Designing a minibinder for a Scyphozoa myosin essential light chain

Target, myosin essential light chain from Scyphozoa: MDDTLTEEEQIEEMKDCYSIFDRVGDMKVDHDRIIDVLRSLGLNPLTADVNKCLGDSKLVNTRVDFETFYGIYKQLSKTPATGSYDDMVEGLGTMDRETSGVVNSAELRLILMNIGDKMTEDLIDPILAPHEDSSHHVVYRDMIRRVMAG

Starting binder: SEEEAIEELEALLSDDDDSDDEKRKKAKNLLWVIKMLELAAEGVPPGSKKSRRRFYRRRYRRR

The two are predicted to dock like this:
Amino acid sequence: MDDTLTEEEQIEEMKDCYSIFDRVGDMKVDHDRIIDVLRSLGLNPLTADVNKCLGDSKLVNTRVDFETFYGIYKQLSKTPATGSYDDMVEGLGTMDRETSGVVNSAELRLILMNIGDKMTEDLIDPILAPHEDSSHHVVYRDMIRRVMAG
Amino acid sequence: SEEEAIEELEALLSDDDDSDDEKRKKAKNLLWVIKMLELAAEGVPPGSKKSRRRFYRRRYRRR
């Protein structure tokens, strides 16, 4: 992030994003919308992780100003619990029991179809198929990198 | 819910005598993969702040 933009430029982009969720116009965002701002800025926190930050900072039932939000953003961006690329590679690695760099495509598809929003096959195929090998395994580091790059 | 998904993943991935903390960490990491793929399936590139901003703003807006 710092290599492409200065800190000041990054903060101005974040303020632009923050203002979109500010329903009053005072650069404060309701505490229950902070997770949406974080996700809009590219972080992938779980609800429990954000609620902990808000509770530890005594911000529940408040409207959070930008400076306080920026502190939360910096804290979450530095922890491994933000759903980073490395976290996701580690996550799929738990299915890569032979440490081969691939995971069984059918097993991954079953997880996607039955857990979470329960994706359909026609939504799964365009994402996984480009990264499947002839043995029906997914090269998951390449897949995650491609998905996250957009 | 996220907690229900984590519990399902913990049960699915428990092949070893991992500690409860290790099982939960593995499950959370895999849930992040699931959530990113779901976002991509919605037509929202996970690495695009512009697309994510539009998506999450739309979910908040009320008429």

All structures and outcomes described here were computed, and none was measured.

1. The binder changes were I34Y, M36Q and P45L. I34 had rested against target I111, L112 and I115, M36 against target N44 and M88, and P45 against target G150. The variant came out far behind the starting design in the prediction. It had no reliable docked arrangement, so the cause is uncertain, though a bulky tyrosine and a polar glutamine may have suited these largely hydrophobic surfaces poorly.

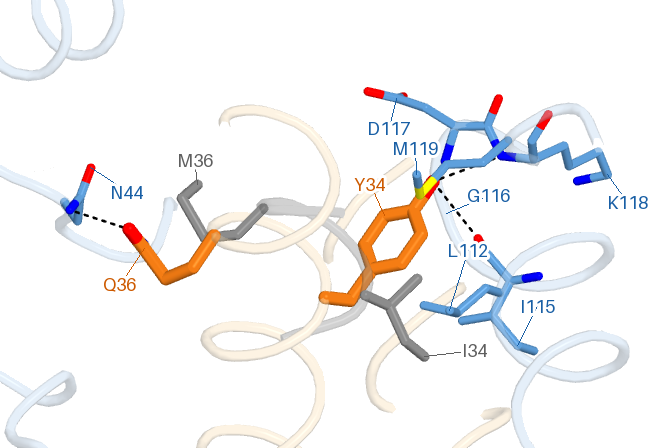
I34Y and M36Q near target N44, L112 and I115, with old side chains in gray, new ones in orange and target residues in blue. Here and below, any dashes link polar atoms that lie close in one sampled model; a bond that most other predictions lack is treated as absent in the text.

2. L13Q, A41L and Y56W were made together. Binder L13 had grazed target T94 and M95, A41 had touched target L123, and Y56 had lain against target R39. The prediction put this variant far behind the starting design. It could not be placed with confidence; crowding by the larger residues at 41 and 56 is one possibility.

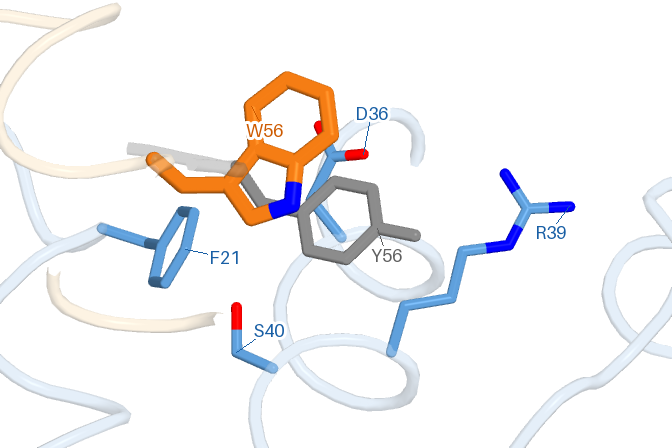
Y56W near target F21, D36, R39 and S40, with the variant laid onto the earlier design's pose.

3. This variant carried E38Q and G47H. Binder E38 had touched target D117 and M119, hydrogen-bonding to the D117 backbone while sitting near its negative charge, and G47 had brushed target M148. The pair came out ahead in the prediction and was kept. Q38 retained the packing without the hydrogen bond, and H47 settled against M148. Relief of charge repulsion and the added packing could each have helped.

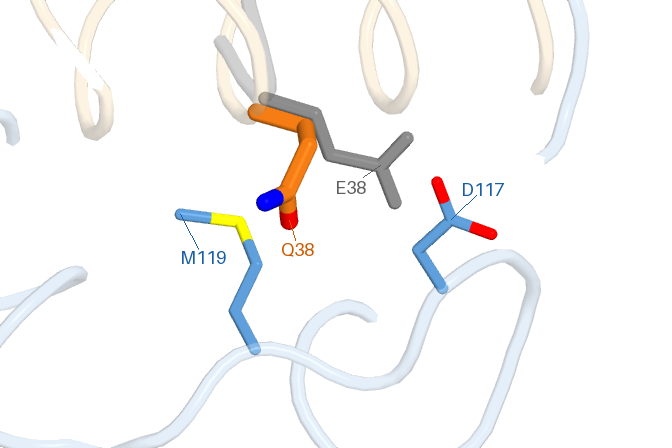
E38Q beside target D117 and M119, with the old binder laid onto the new pose.

4. R52M and R53Y altered the binder's third helix. R52 had hydrogen-bonded to target N44 and the backbone of target R39 and L43, while R53 had leaned on target C17 and I20. The variant finished behind the best design so far in the prediction. Y53 kept the same partners, but M52 only packed against R39. Methionine's side chain cannot donate arginine's hydrogen bonds, which probably contributed.

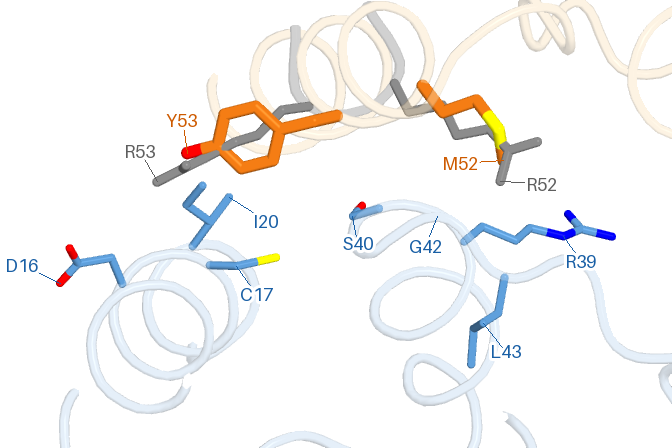
R52M and R53Y near target C17, I20, R39, S40 and L43.

5. N29R, L37H and L39D fell on the binder's second helix. N29 had touched target D87, L37 had nestled among target L112, I127, M143 and V147, and L39 had met target R39 and N44. In the prediction, the variant landed far behind. No dependable pose emerged. A polar histidine in a hydrophobic pocket is a plausible culprit, although it was not tested alone.

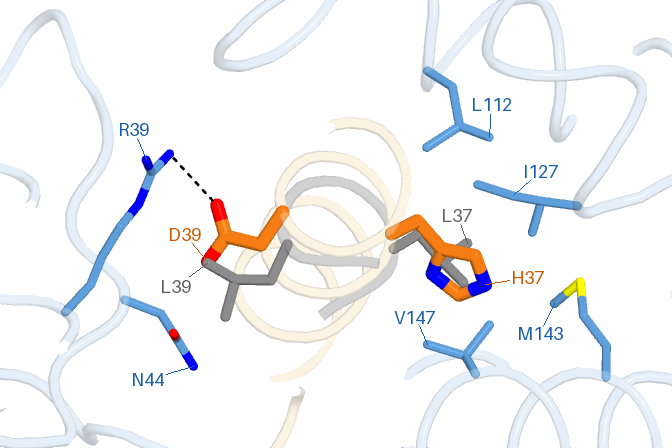
L37H and L39D among target R39, N44, L112, I127, M143 and V147.

6. I34M was paired with L39F. Binder I34 had contacted target I111, L112 and I115, and L39 had contacted target R39 and N44. This variant came out behind in the prediction. Both new side chains kept those partners, while the first helix exchanged some contacts for others. The contacts offered no clear explanation.

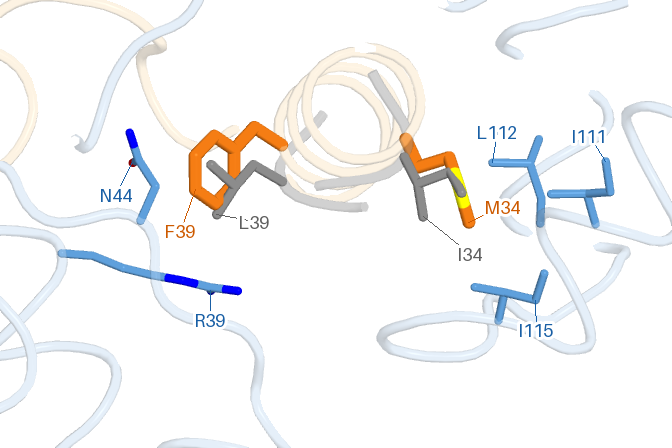
I34M and L39F beside target R39, N44, I111, L112 and I115.

7. I34M was next combined with K35H and A41W. Binder I34 had occupied the same hydrophobic patch, K35 had touched target L46 and hydrogen-bonded to the target N44 backbone, and A41 had met target L123. The prediction left the variant far behind. M34 lost I111, H35 lost the hydrogen bond, and W41 still touched L123. Binder L37, Q38 and L39 also shed contacts, suggesting that the helix sat less snugly, perhaps because of tryptophan's bulk.

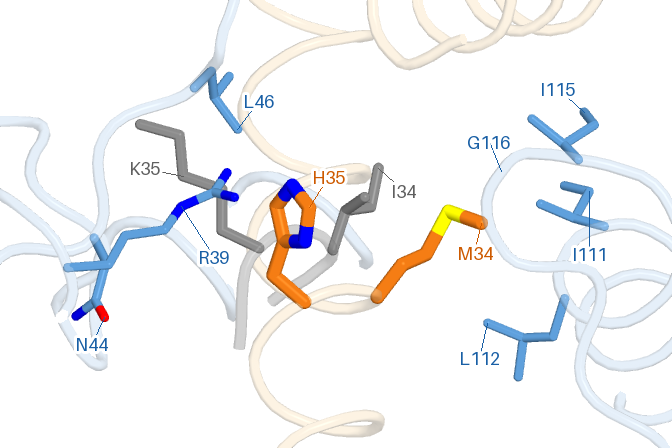
I34M and K35H near target N44, L46, I111, L112 and I115.

8. N29R was tried with W32A. Binder N29 had touched target D87, and W32 had spread over target N44, A81, T82, G83 and M88, hydrogen-bonding to the G83 backbone. The variant came out ahead in the prediction and became the best design so far. R29 formed a salt bridge with target E90, while A32 only grazed M88. Binder V33 gained target G91, and M36 gained target V147 and M148. Removing the large ring may have let the helix settle differently, but the two changes were not separated.

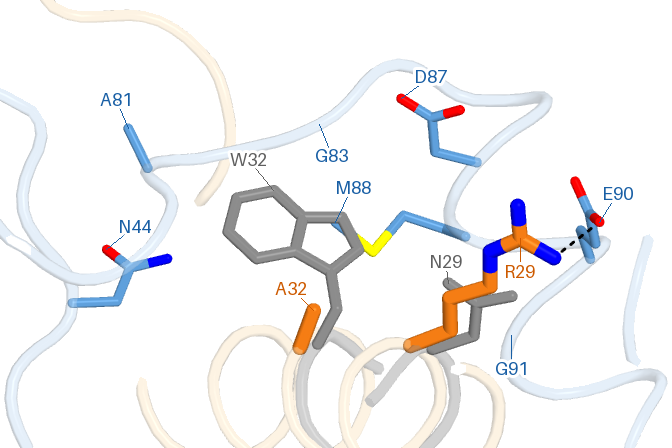
W32A and N29R near target N44, G83, D87, M88 and E90.

9. The changes were E2K and R53K. Binder E2 had touched target T79 and made a backbone hydrogen bond to target D49, despite their like charges, and R53 had touched target C17. The pair fell behind in the prediction. K2 moved to target L110, and K53 touched target I20 and formed a salt bridge with target D16. Binder E8, L12 and L13 lost contacts, so a shift of the first helix may have outweighed the gains.

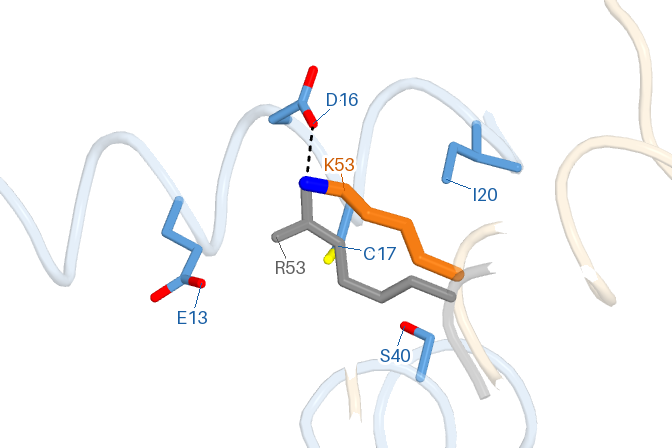
R53K near target D16, C17 and I20.

10. R29N and R52Q replaced two binder arginines. R29 had paired with target E90, and R52 had hydrogen-bonded to target R39, L43 and N44. The prediction placed the variant behind the best design so far. N29 hydrogen-bonded to the target D87 backbone, while Q52 merely touched R39. As with methionine, the lost hydrogen bonds at 52 were a likely cost.

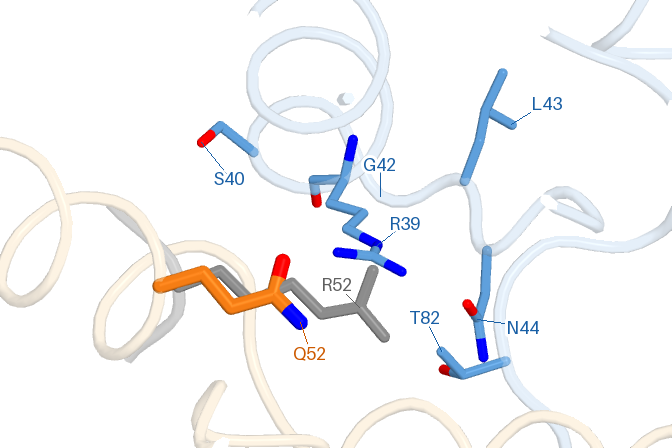
R52Q near target R39, S40, L43 and N44.

11. This variant combined V33R, L39F and R53I. Binder V33 had sat against target M88, G91 and L92, L39 against target R39 and N44, and R53 against target C17. It came out far behind in the prediction. Its placement was too uncertain to read contacts, but a long, charged arginine would be expected to fit valine's tight hydrophobic site badly.

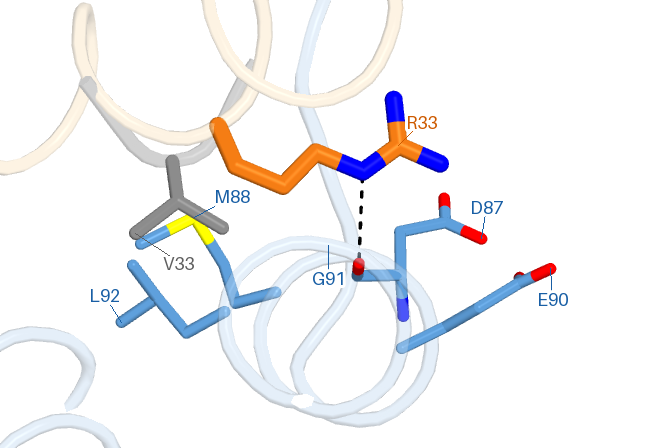
V33R near target M88, G91 and L92.

12. L13F, E42M and R59K changed one residue in each binder helix. L13 had touched target T94, E42 had formed a salt bridge with target R39 while lying near the like-charged target D117, and R59 had no lasting partner. The variant moved ahead in the prediction, and all three changes were carried forward. F13 stayed on T94, M42 packed against target M119, and K59 paired with target D36. Binder Q38 also gained a hydrogen bond to the target L112 backbone, and A41 reached M119. Less repulsion, more hydrophobic packing and the new salt bridge may all have contributed.

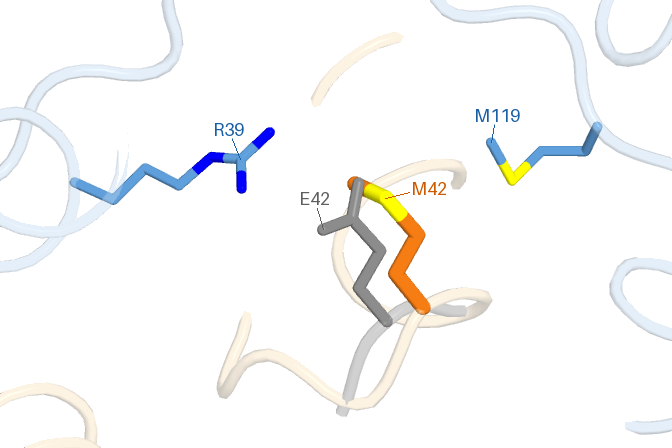
E42M beside target R39 and M119.

13. L30Y came with K49R. Binder L30 had rested on target L92 and M95, and K49 on target L41 and G42. The result was behind the best design so far in the prediction. Y30 additionally reached target I111, but R49 lost G42, and binder Q38 lost its hydrogen bonds to the target L112 and I115 backbone. The larger ring may have nudged the helix away from that loop region.

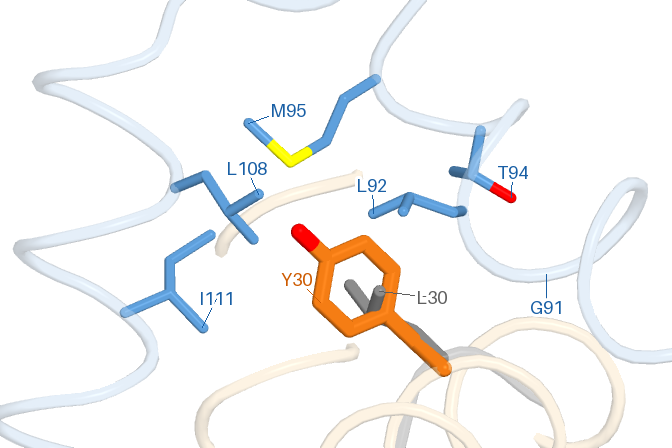
L30Y near target L92, M95 and I111.

14. The binder received K26P and R53G. K26 had touched target T94, and R53 had lain along target C17 and I20. This pair came out behind in the prediction. P26 kept T94, G53 made no lasting contact, and binder Q38 and A41 lost some partners. Lost packing at 53 may have mattered, as may the tendency of both proline and glycine to destabilize helices.

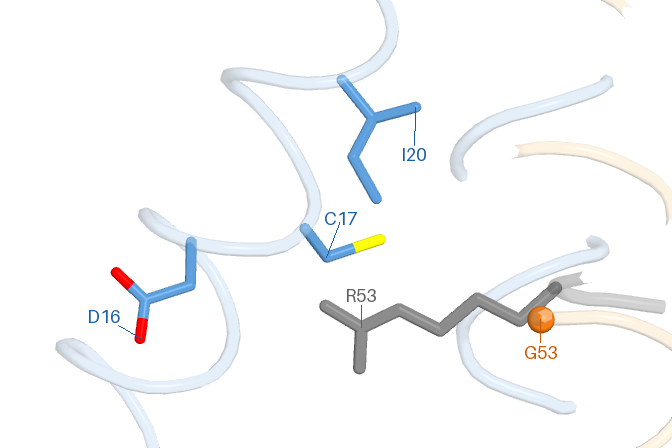
R53G near target D16, C17 and I20.

15. D16V and R29D were made together. Binder D16, in a loop, had no steady partner, and R29 had formed the salt bridge with target E90. The variant came out about level in the prediction and was not kept. V16 brushed target R97, and D29 brushed target G91. Unless V16 compensated, the salt bridge was worth little, which suggests that W32A mattered more in variant 8.

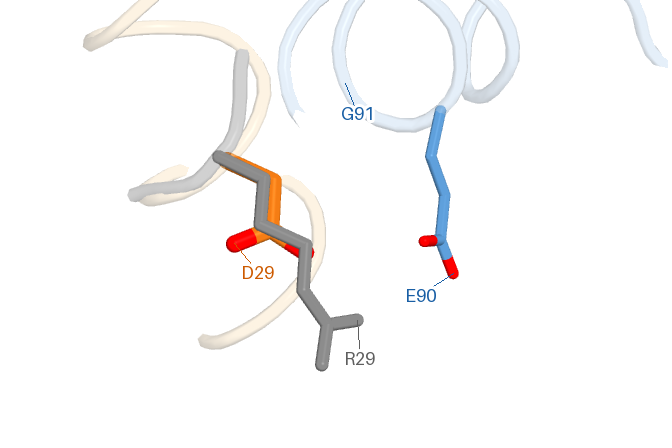
R29D beside target E90 and G91.

16. The changes were Q38T, R52H and R53Q. Binder Q38 had hydrogen-bonded to the backbone of target L112, I115 and D117, R52 had bonded to target R39, L43 and N44, and R53 had touched target C17 and I20. The prediction put the variant far behind. T38 still touched D117 and M119 but made none of those bonds, H52 kept only the bond to R39, and Q53 kept its packing. The shorter side chains at 38 and 52 probably could not span their sites.

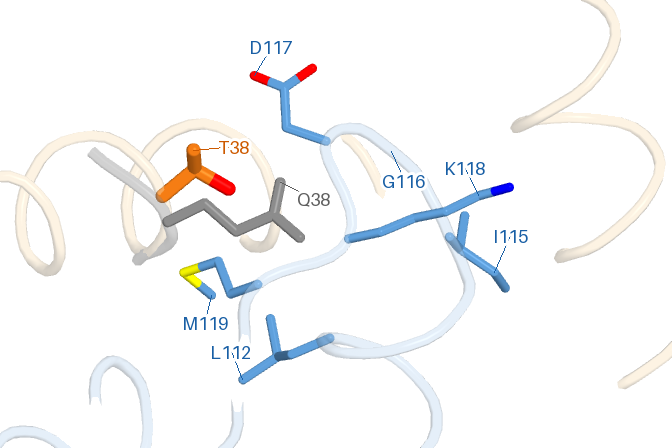
Q38T near target L112, I115, D117 and M119.

Variant 12 was the best overall, far ahead of the starting design in the prediction and with a confidently modelled interface. It carried L13F, N29R, W32A, E38Q, E42M, G47H and R59K.

Its sequence: SEEEAIEELEALFSDDDDSDDEKRKKAKRLLAVIKMLQLAAMGVPPHSKKSRRRFYRRKYRRR

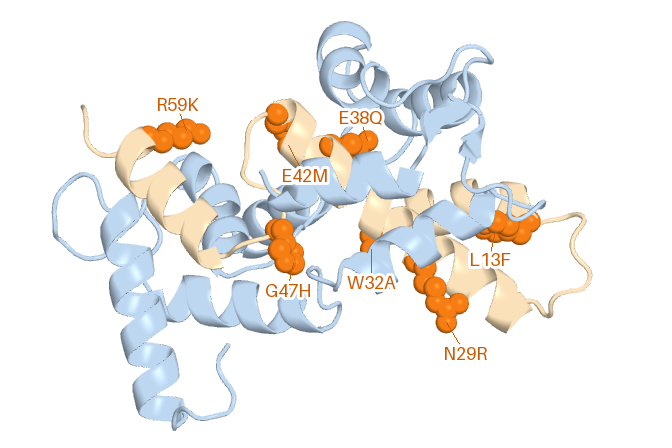
The whole final complex, with the target in pale blue, the binder in pale orange and side chains that differ from the start as orange spheres.

For this target, the predictions favor a central binder helix with a compact hydrophobic face. Binder L30, V33, I34, M36 and L37 covered target M88, L92, M95, I111, L112, M143, V147 and M148. Small alanines were favored at binder 32 and 41, and neutral residues near target D117: glutamine at 38 to reach the backbone, and methionine at 42 to cover target M119.

The predictions also favor long hydrogen-bond donors, with binder K35 at target N44 and binder R52 at target R39, L43 and N44. Binder R53 lay along target C17 and I20, while Y56 and Y60 met target F21 and D36, and K59 paired with D36. The charge at binder 29 appeared to matter little.

The predictions argue against polar or bulkier residues on the hydrophobic face, acids near target D117, and replacing binder R52 or shortening Q38. Since every variant carried several changes, these preferences at individual positions remain inferences.